# Substitutions at a minibinder interface on a DUF4194 domain-containing protein

## The starting design

The target is a bacterial DUF4194 domain-containing protein, and the binder is a 72-residue minibinder. Structures and effects alike were determined computationally, the effects from interface scores, and neither by experiment.

Target sequence: MSRNSPFALPHLNEIFDNLRRGRHLCAEDGGIYLSLRENLDAFQDLFKHLGFRLEVHPRDFFYFRGKDSLSPQASRMALFVFILIESLADHGNPIVDTLMTQTFSIPDLPHLKAARFRTYLKESGVVDGDGLLGIVRQLDRFGFCQRLSDNTFRFRAPAYRFFDLCLEVLKQHEVPQTEEQTT

Starting binder sequence: MKVKDLTKEEKRSIFDLVMMYLVALIRGDGSLKKKVKKKIKKLGISLAELYPLLYLIIMENEEEWFSEEEEE

Predicted starting complex, target first:
């Protein structure tokens, strides 16, 4: 039974403010995450009546989902992550494990060091370290990463949404193809 | 570099090809990687040219969701 309010949902204002601004909430968000998880049905029902779809990801994080599977506002963030994936592949690293566990240093990022990656970025307007920092701040604001210092960061579980984007497309192309010749 | 010069079918193909390329890298799937590179060659566009186009294609959809992010 509610205590003094028909909406006795702990941390409701803070949870809604974070989610409506695009932040993904995961276990590292502490008390607001616990409130959301412990009262999940009530939060989902409330947000549904306000026109927001609260998604619960299999890796135990929450976000508001639009009509599409991944929001287009992720364009710079997606490109940033995709370049990291390619760079890790170039070095033979186990990509998902390395990306999700490594501490990254912004001066050491590959994005502006290889001509290839600078070409990838040419339409984004990212041309210097301040541009990279801007993307890292955006990733942090949305909960995809956590800044550890002025120059360092690590990814959080919500970053798995970038892998989801790629996997959704592959699923659409898993219709059996005519066998291709291998020689 | 004109996304507006691409048909909707071309934009979808570019998006799908880059996503499948990234999955091939993530999984270490050399067969898929070769198939995707072959399809990219058929478009007459290098892999390096696909990423700037991908950015612009995603950006077209981003305006619905992140317009205030650009004005902070």

In the predicted complex, the binder's helix 1 lies along a largely nonpolar surface of the target. Binder residues F15, M19, L22, V23 and I26 meet target residues that include F82, I85, L165, C166, V169 and L170, while D16 hydrogen-bonds to target H173. Helix 3 covers a neighbouring patch: Y51 and P52 lie against target Y120, Y55 reaches L79 and R76, and L54 meets F82. Beyond helix 3, the binder ends in a strongly acidic tail. Its E62 hydrogen-bonds to target S75, but E69, E70, E71 and E72 make no steady contact. Each variant below is compared with the current lead, which at first is this design.

## E71→K

Relative to the current lead, E71→K is predicted to bind worse. The position lies in the binder's C-terminal tail and has no steady target contact with either side chain. Elsewhere, E62 gains a hydrogen bond to the backbone of target S71, while F15 loses its packing against L165. The lost nonpolar contact may contribute, but these small changes do not clearly explain the result. The starting design remains the lead.

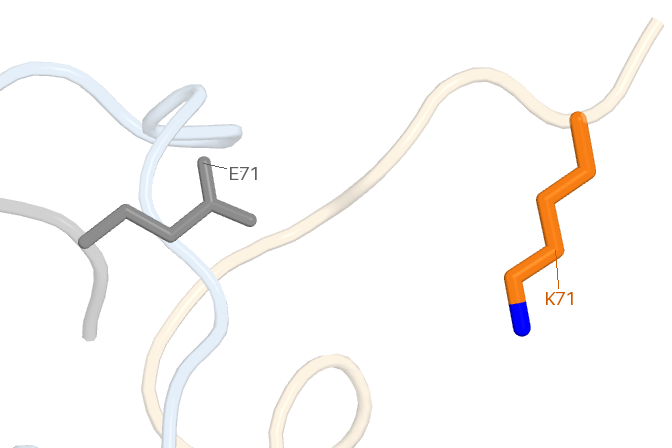
Close-up of E71→K, with the old side chain in gray and the new one in orange; no target residue, which would be blue, is close enough to be drawn. These views use one predicted model apiece and draw its polar contacts as dashes; a bond that most other predictions lack is treated as absent in the text.

## V23→P, A48→F and E72→Y

Change: V23→P, A48→F and E72→Y. Predicted effect on the binder's hold on the target: much looser. In the lead, V23 sits in helix 1 against target C166, L167 and L170, A48 in helix 3 only grazes T119 and Y120, and E72 in the tail touches nothing steadily. With all three changed, the model no longer settles on a trustworthy placement, so the new contacts cannot be read. Proline commonly disrupts helices, which makes V23→P a plausible contributor, but the three effects are not separated. The lead is unchanged.

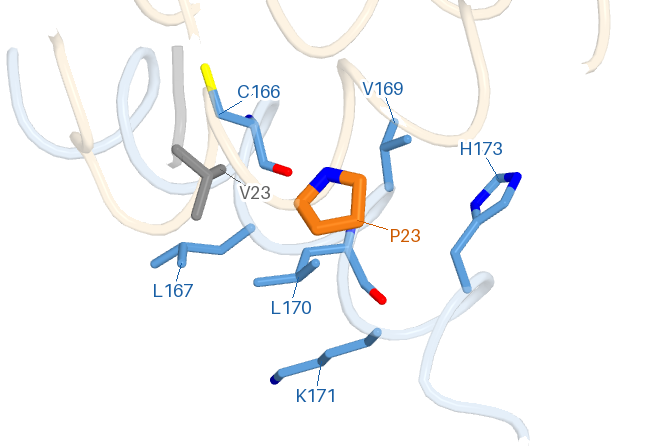
Close-up of V23→P, with target residues C166, L167, V169, L170, K171 and H173.

## M59→N

M59→N is predicted not to alter the association with the target. Near the end of helix 3, M59 makes only slight contact with target S75; N59 forms a hydrogen bond to S75 through its own backbone. M20 also gains packing against L170. Since the new hydrogen bond does not come from the asparagine side chain, it says little about a preference for that residue. The substitution is not carried forward.

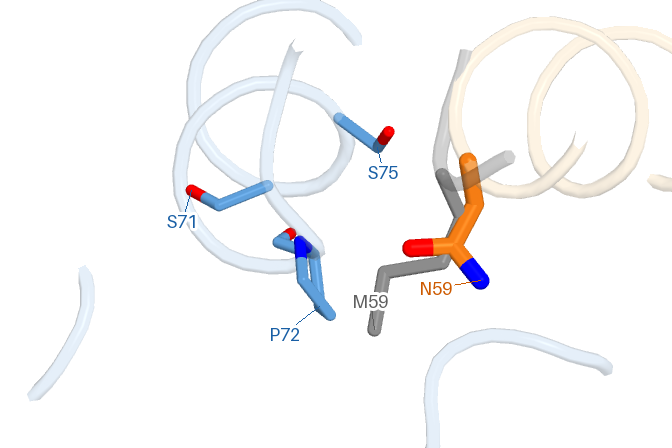
Close-up of M59→N, with target residues S71, P72 and S75.

## E72→N

Variant E72→N is annotated, by prediction, as affinity-preserving. This tail residue lacks a steady target contact before and after the substitution, which removes a negative charge. The one recorded gain is at binder F66, which now packs against target R161. With no direct contact at stake, a level result is unsurprising. E72 stays in the lead.

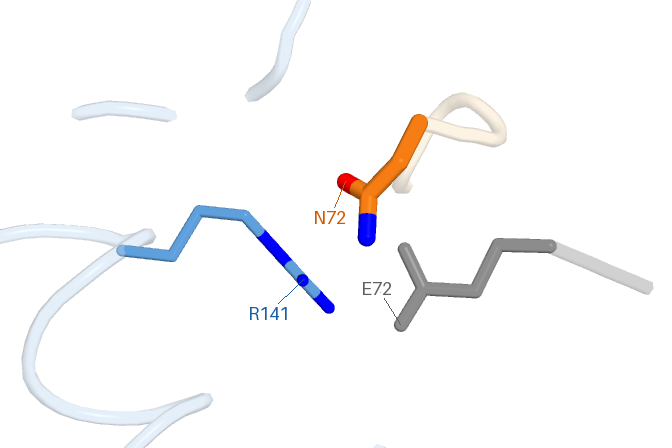
Close-up of E72→N, with target residue R141.

## M59→H, E69→W and E70→F

Once M59→H, E69→W and E70→F are made, the binder is expected to grip the target more tightly than the current lead does. H59 hydrogen-bonds to target S75, where M59 made only slight contact. In the tail, two glutamates without steady contacts give way to aromatic residues: W69 packs against F144, R161 and F162, and F70 against G66, K67, L70 and S71.

The binder's pose also shifts. E62 adds a hydrogen bond to the backbone of S75, F66 reaches A74, and E71 meets R65. The larger nonpolar contact area plausibly helps, though the variant does not show how much each substitution contributes. All three are carried forward.

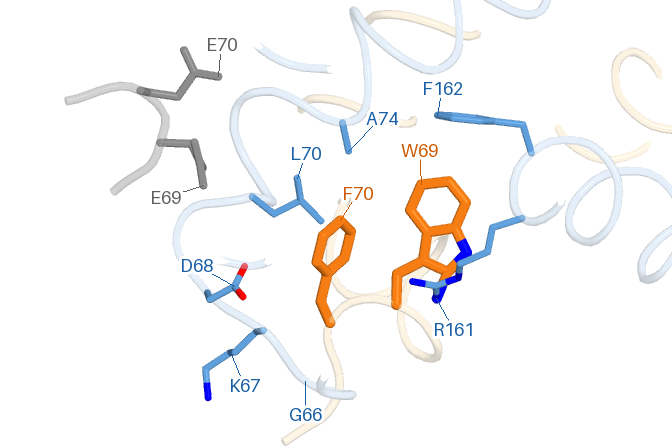
Close-up of E69→W and E70→F, with target residues G66, K67, D68, L70, A74, R161 and F162.

## V23→A

Relative to the current lead, V23→A is predicted to bind better. A23 keeps the contacts that V23 made in helix 1, with target C166, L167 and L170. Around it, M20 gains L170, Y21 gains E86 and L25 gains I85. There are losses too: R12 gives up its hydrogen bond to Q172, F15 its packing on V169, and E62 its packing on P72. One possible reading is that the smaller side chain lets its neighbours fit better. A23 joins the lead.

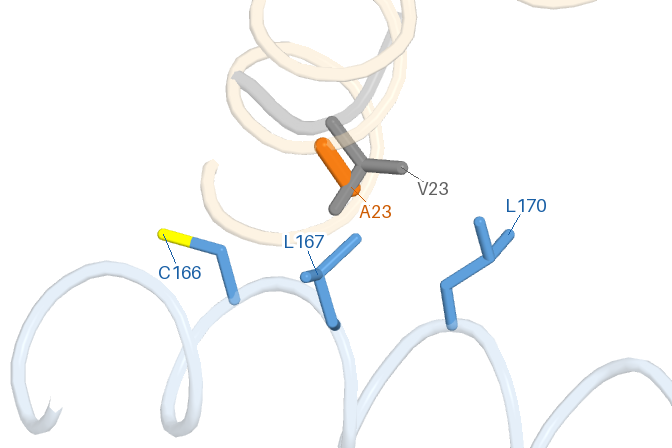
Close-up of V23→A, with target residues C166, L167 and L170.

## E62→P

Change: E62→P. Predicted effect on the binder's hold on the target: neither tighter nor looser. Just beyond helix 3, E62 packs against target S71 and A74 and its side chain hydrogen-bonds to the backbone of A74 and S75. P62 keeps only a light touch on S71. The variant also loses contacts from Y21 and Y51 to E86, and a salt bridge between E49 and K122. Proline cannot replace the carboxylate's hydrogen bonds, yet the prediction holds level, which the contacts do not explain. E62 is retained.

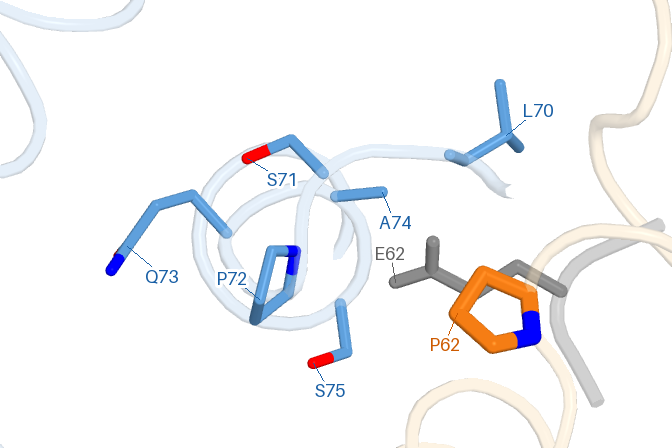
Close-up of E62→P, with target residues L70, S71, P72, Q73, A74 and S75.

## H59→K, E62→P and W69→F

Together, H59→K, E62→P and W69→F are predicted to leave the association with the target unaltered. K59 loses the hydrogen bond to target S75 and only grazes it, while P62 still packs against S71 but has none of E62's hydrogen bonds. F69 leaves L70, F144, R161 and F162 for L165, V169 and Q172. Nearby, F70 gains L165 but loses G66 and K67. The new nonpolar contacts may offset the lost polar ones, although the combination cannot show which substitution costs or helps. The lead stands.

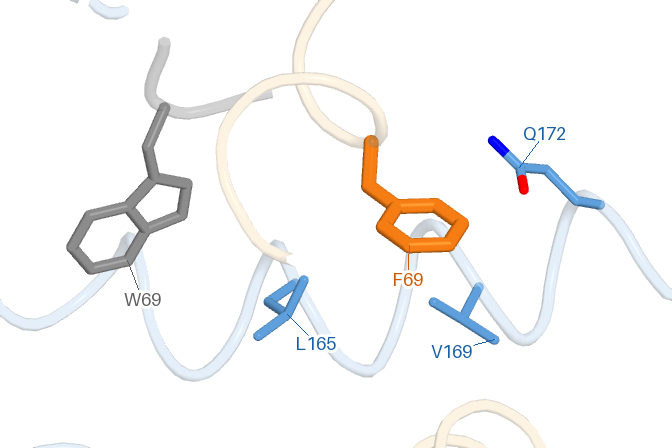
Close-up of W69→F, with target residues L165, V169 and Q172.

## E71→K, with W69 and F70 in place

In this background, variant E71→K is annotated, by prediction, as affinity-enhancing. E71 now packs against target R53 and forms salt bridges with R53 and R65; K71 instead makes a backbone hydrogen bond to R65. F15 regains V169, and E62 gains a hydrogen bond to S71 and packing on P72. Against these, M19 loses L165, Y51 loses L79 and F70 loses G66.

Exchanging an acid for a base beside two arginines would not be expected to help by charge alone, so the direct contacts leave the gain unexplained. The same substitution was predicted to be unfavourable in the starting design, which suggests that its effect depends on the surrounding interface. K71 is carried forward.

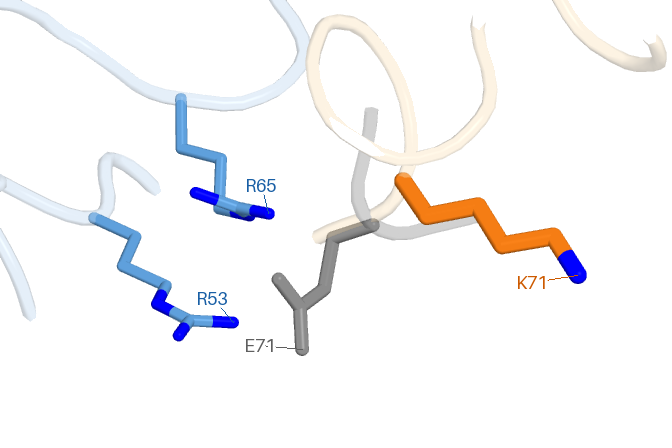
Close-up of E71→K, with target residues R53 and R65.

## L54→F, E68→I and W69→F

Once L54→F, E68→I and W69→F are made, the binder is expected to grip the target more loosely than the current lead does. F54 keeps the helix 3 contact with target F82. In the tail, I68 loses E68's salt bridge and backbone hydrogen bond to R65, though it also removes a negative charge close to target E168. W69 had packed against L70, A74, F144, R161, F162 and L165 and shared backbone hydrogen bonds with R161; F69 packs only against F82, F162 and L165. Losing charge pairing and aromatic surface may both matter, but their shares are unresolved here. None of the three is kept.

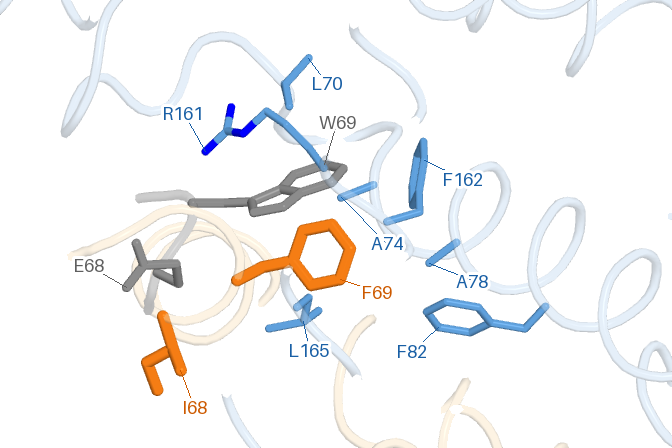
Close-up of E68→I and W69→F, with target residues L70, A74, A78, F82, R161, F162 and L165.

## Y21→H

Relative to the current lead, Y21→H is predicted to bind about the same. On helix 1, Y21 packs against target E86, whereas H21 hydrogen-bonds to it. Y51 also gains packing against L79. A polar contact seems able to replace the tyrosine's packing at this acidic residue. Y21 remains in the lead.

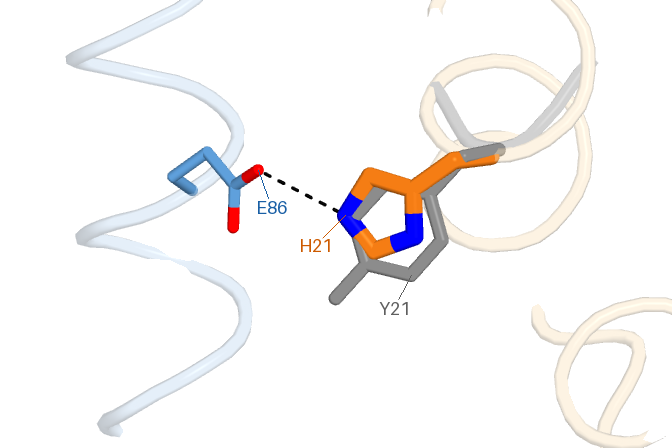
Close-up of Y21→H, with target residue E86.

## W69→F alone

Change: W69→F. Predicted effect on the binder's hold on the target: looser. F69 packs against target A78 and L165, giving up W69's contacts with L70, A74, F144, R161 and F162 and its hydrogen bonds with R161. F15 exchanges V169 for L165, while M19 gains L165 and Y51 gains L79. E62 loses a hydrogen bond to S71 and packing on S75. Phenylalanine is still aromatic but smaller, so its reduced reach is a likely reason. W69 is retained.

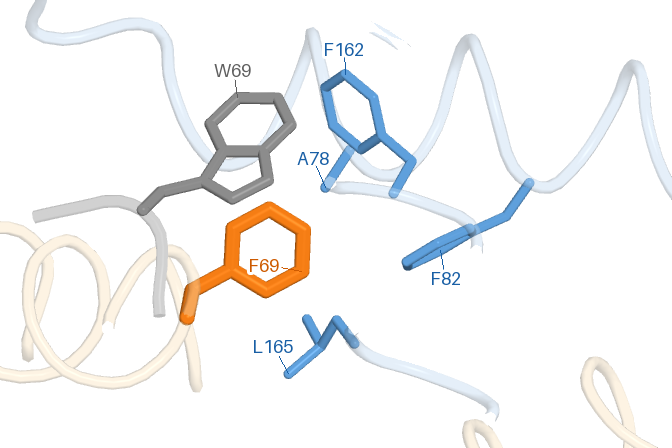
Close-up of W69→F, with target residues A78, F82, F162 and L165.

## L22→I, H59→K and E72→N

The combination of L22→I, H59→K and E72→N is predicted to weaken the association with the target. I22 keeps L22's helix 1 contacts with target F82, I85 and C166. K59 trades a hydrogen bond to S75 for a slight touch, and N72 loses E72's backbone hydrogen bond to R53, only grazing R65. I26 also loses C166 and L167, and F15 moves from V169 to L165, while M19 gains L165 and Y51 gains L79. The lost polar contacts may contribute, but no single substitution can be blamed. The lead is unchanged.

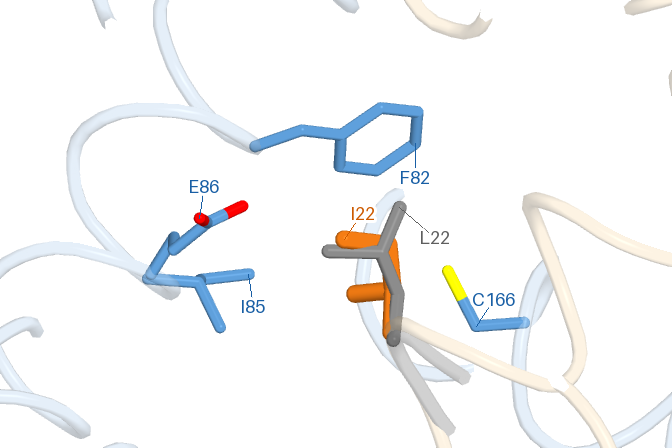
Close-up of L22→I, with target residues F82, I85, E86 and C166.

## L22→I, E63→D and E72→N

Variant L22→I, E63→D and E72→N is annotated, by prediction, as affinity-lowering. I22 again preserves the direct contacts of L22. D63 is no longer close to target D68, which relieves a like-charge approach, and N72 swaps the backbone hydrogen bond to R53 for slight contact with G66 and L70. I26 loses C166 and L167, and F15 loses V169, though M19 gains L165 and Y51 gains L79. The weaker nonpolar packing of helix 1 may be involved; the cause remains shared among the substitutions. All three are set aside.

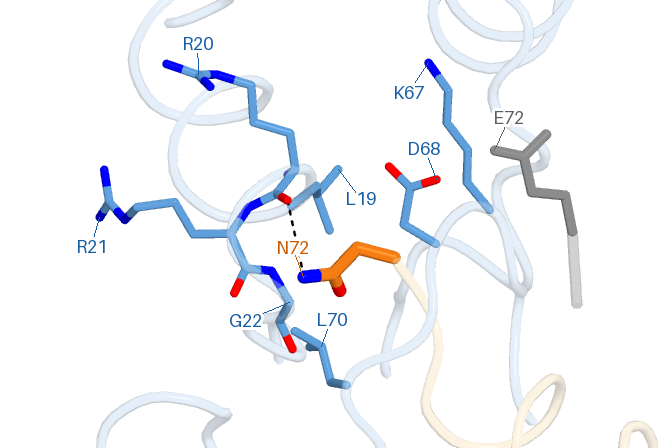
Close-up of E72→N, with target residues L19, R20, R21, G22, K67, D68 and L70.

## E68→I

Once E68→I is made, the binder is expected to grip the target more loosely than the current lead does. E68 forms a salt bridge and a backbone hydrogen bond with target R65, despite lying close to E168. I68 only grazes L165. R12 gains a hydrogen bond to Q172, and F15 and M19 gain L165, but F15 loses V169 and E62 loses hydrogen bonds to S71 and the backbone of A74. Loss of the charge pairing with R65 is a plausible reason. E68 is retained.

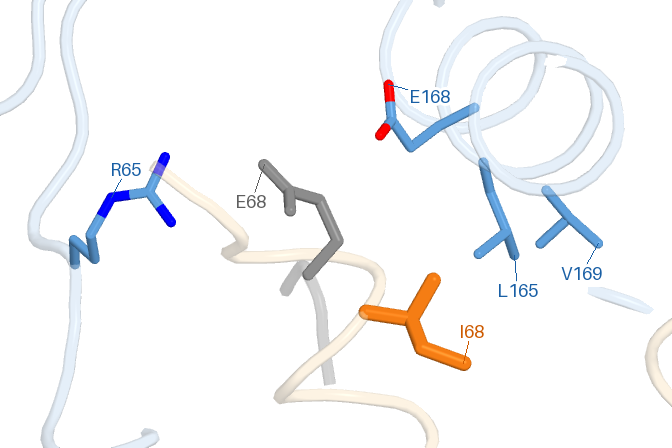
Close-up of E68→I, with target residues R65, L165, E168 and V169.

## The best design and what the target favours

The best design overall carries V23→A, M59→H, E69→W, E70→F and E71→K, and is predicted to bind far better than the starting design.

Final binder sequence: MKVKDLTKEEKRSIFDLVMMYLAALIRGDGSLKKKVKKKIKKLGISLAELYPLLYLIIHENEEEWFSEWFKE

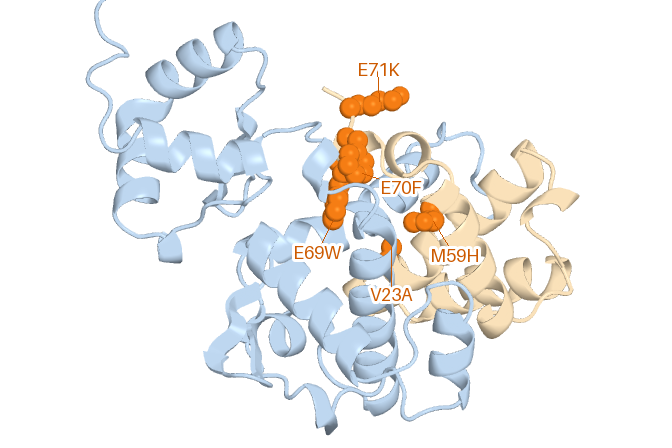
The whole final complex, with the target in pale blue, the binder in pale orange, and the side chains that differ from the start as orange spheres.

The predictions favour a nonpolar helix 1 against target F82, I85, C166, V169 and L170, with a small alanine at position 23. Leucine at 22 is the safer choice: isoleucine keeps its contacts, but appears only in combinations predicted to be weaker. Position 21 is predicted to tolerate tyrosine or histidine beside target E86. On helix 3, Y51, P52 and Y55 supply much of the contact around Y120, K122 and L79, although none of them was varied.

In the tail, the predictions favour a mixture of aromatic and charged residues. Tryptophan at 69 is favoured for its broad contact with F144, R161 and F162; phenylalanine is predicted to be weaker when tested alone, though level in one earlier combination. F70 belongs to a favourable trio, so its own value is unproven. An acid at 68 suits target R65, and replacing it with isoleucine is best avoided.

Other positions call for caution. Lysine at 71 is favoured only with the later interface in place. Histidine at 59 can hydrogen-bond to S75, but its separate benefit is untested. E62 makes many polar contacts, yet proline there is predicted to be tolerated. Proline within helix 1 is a poor prospect, though its effect was never isolated.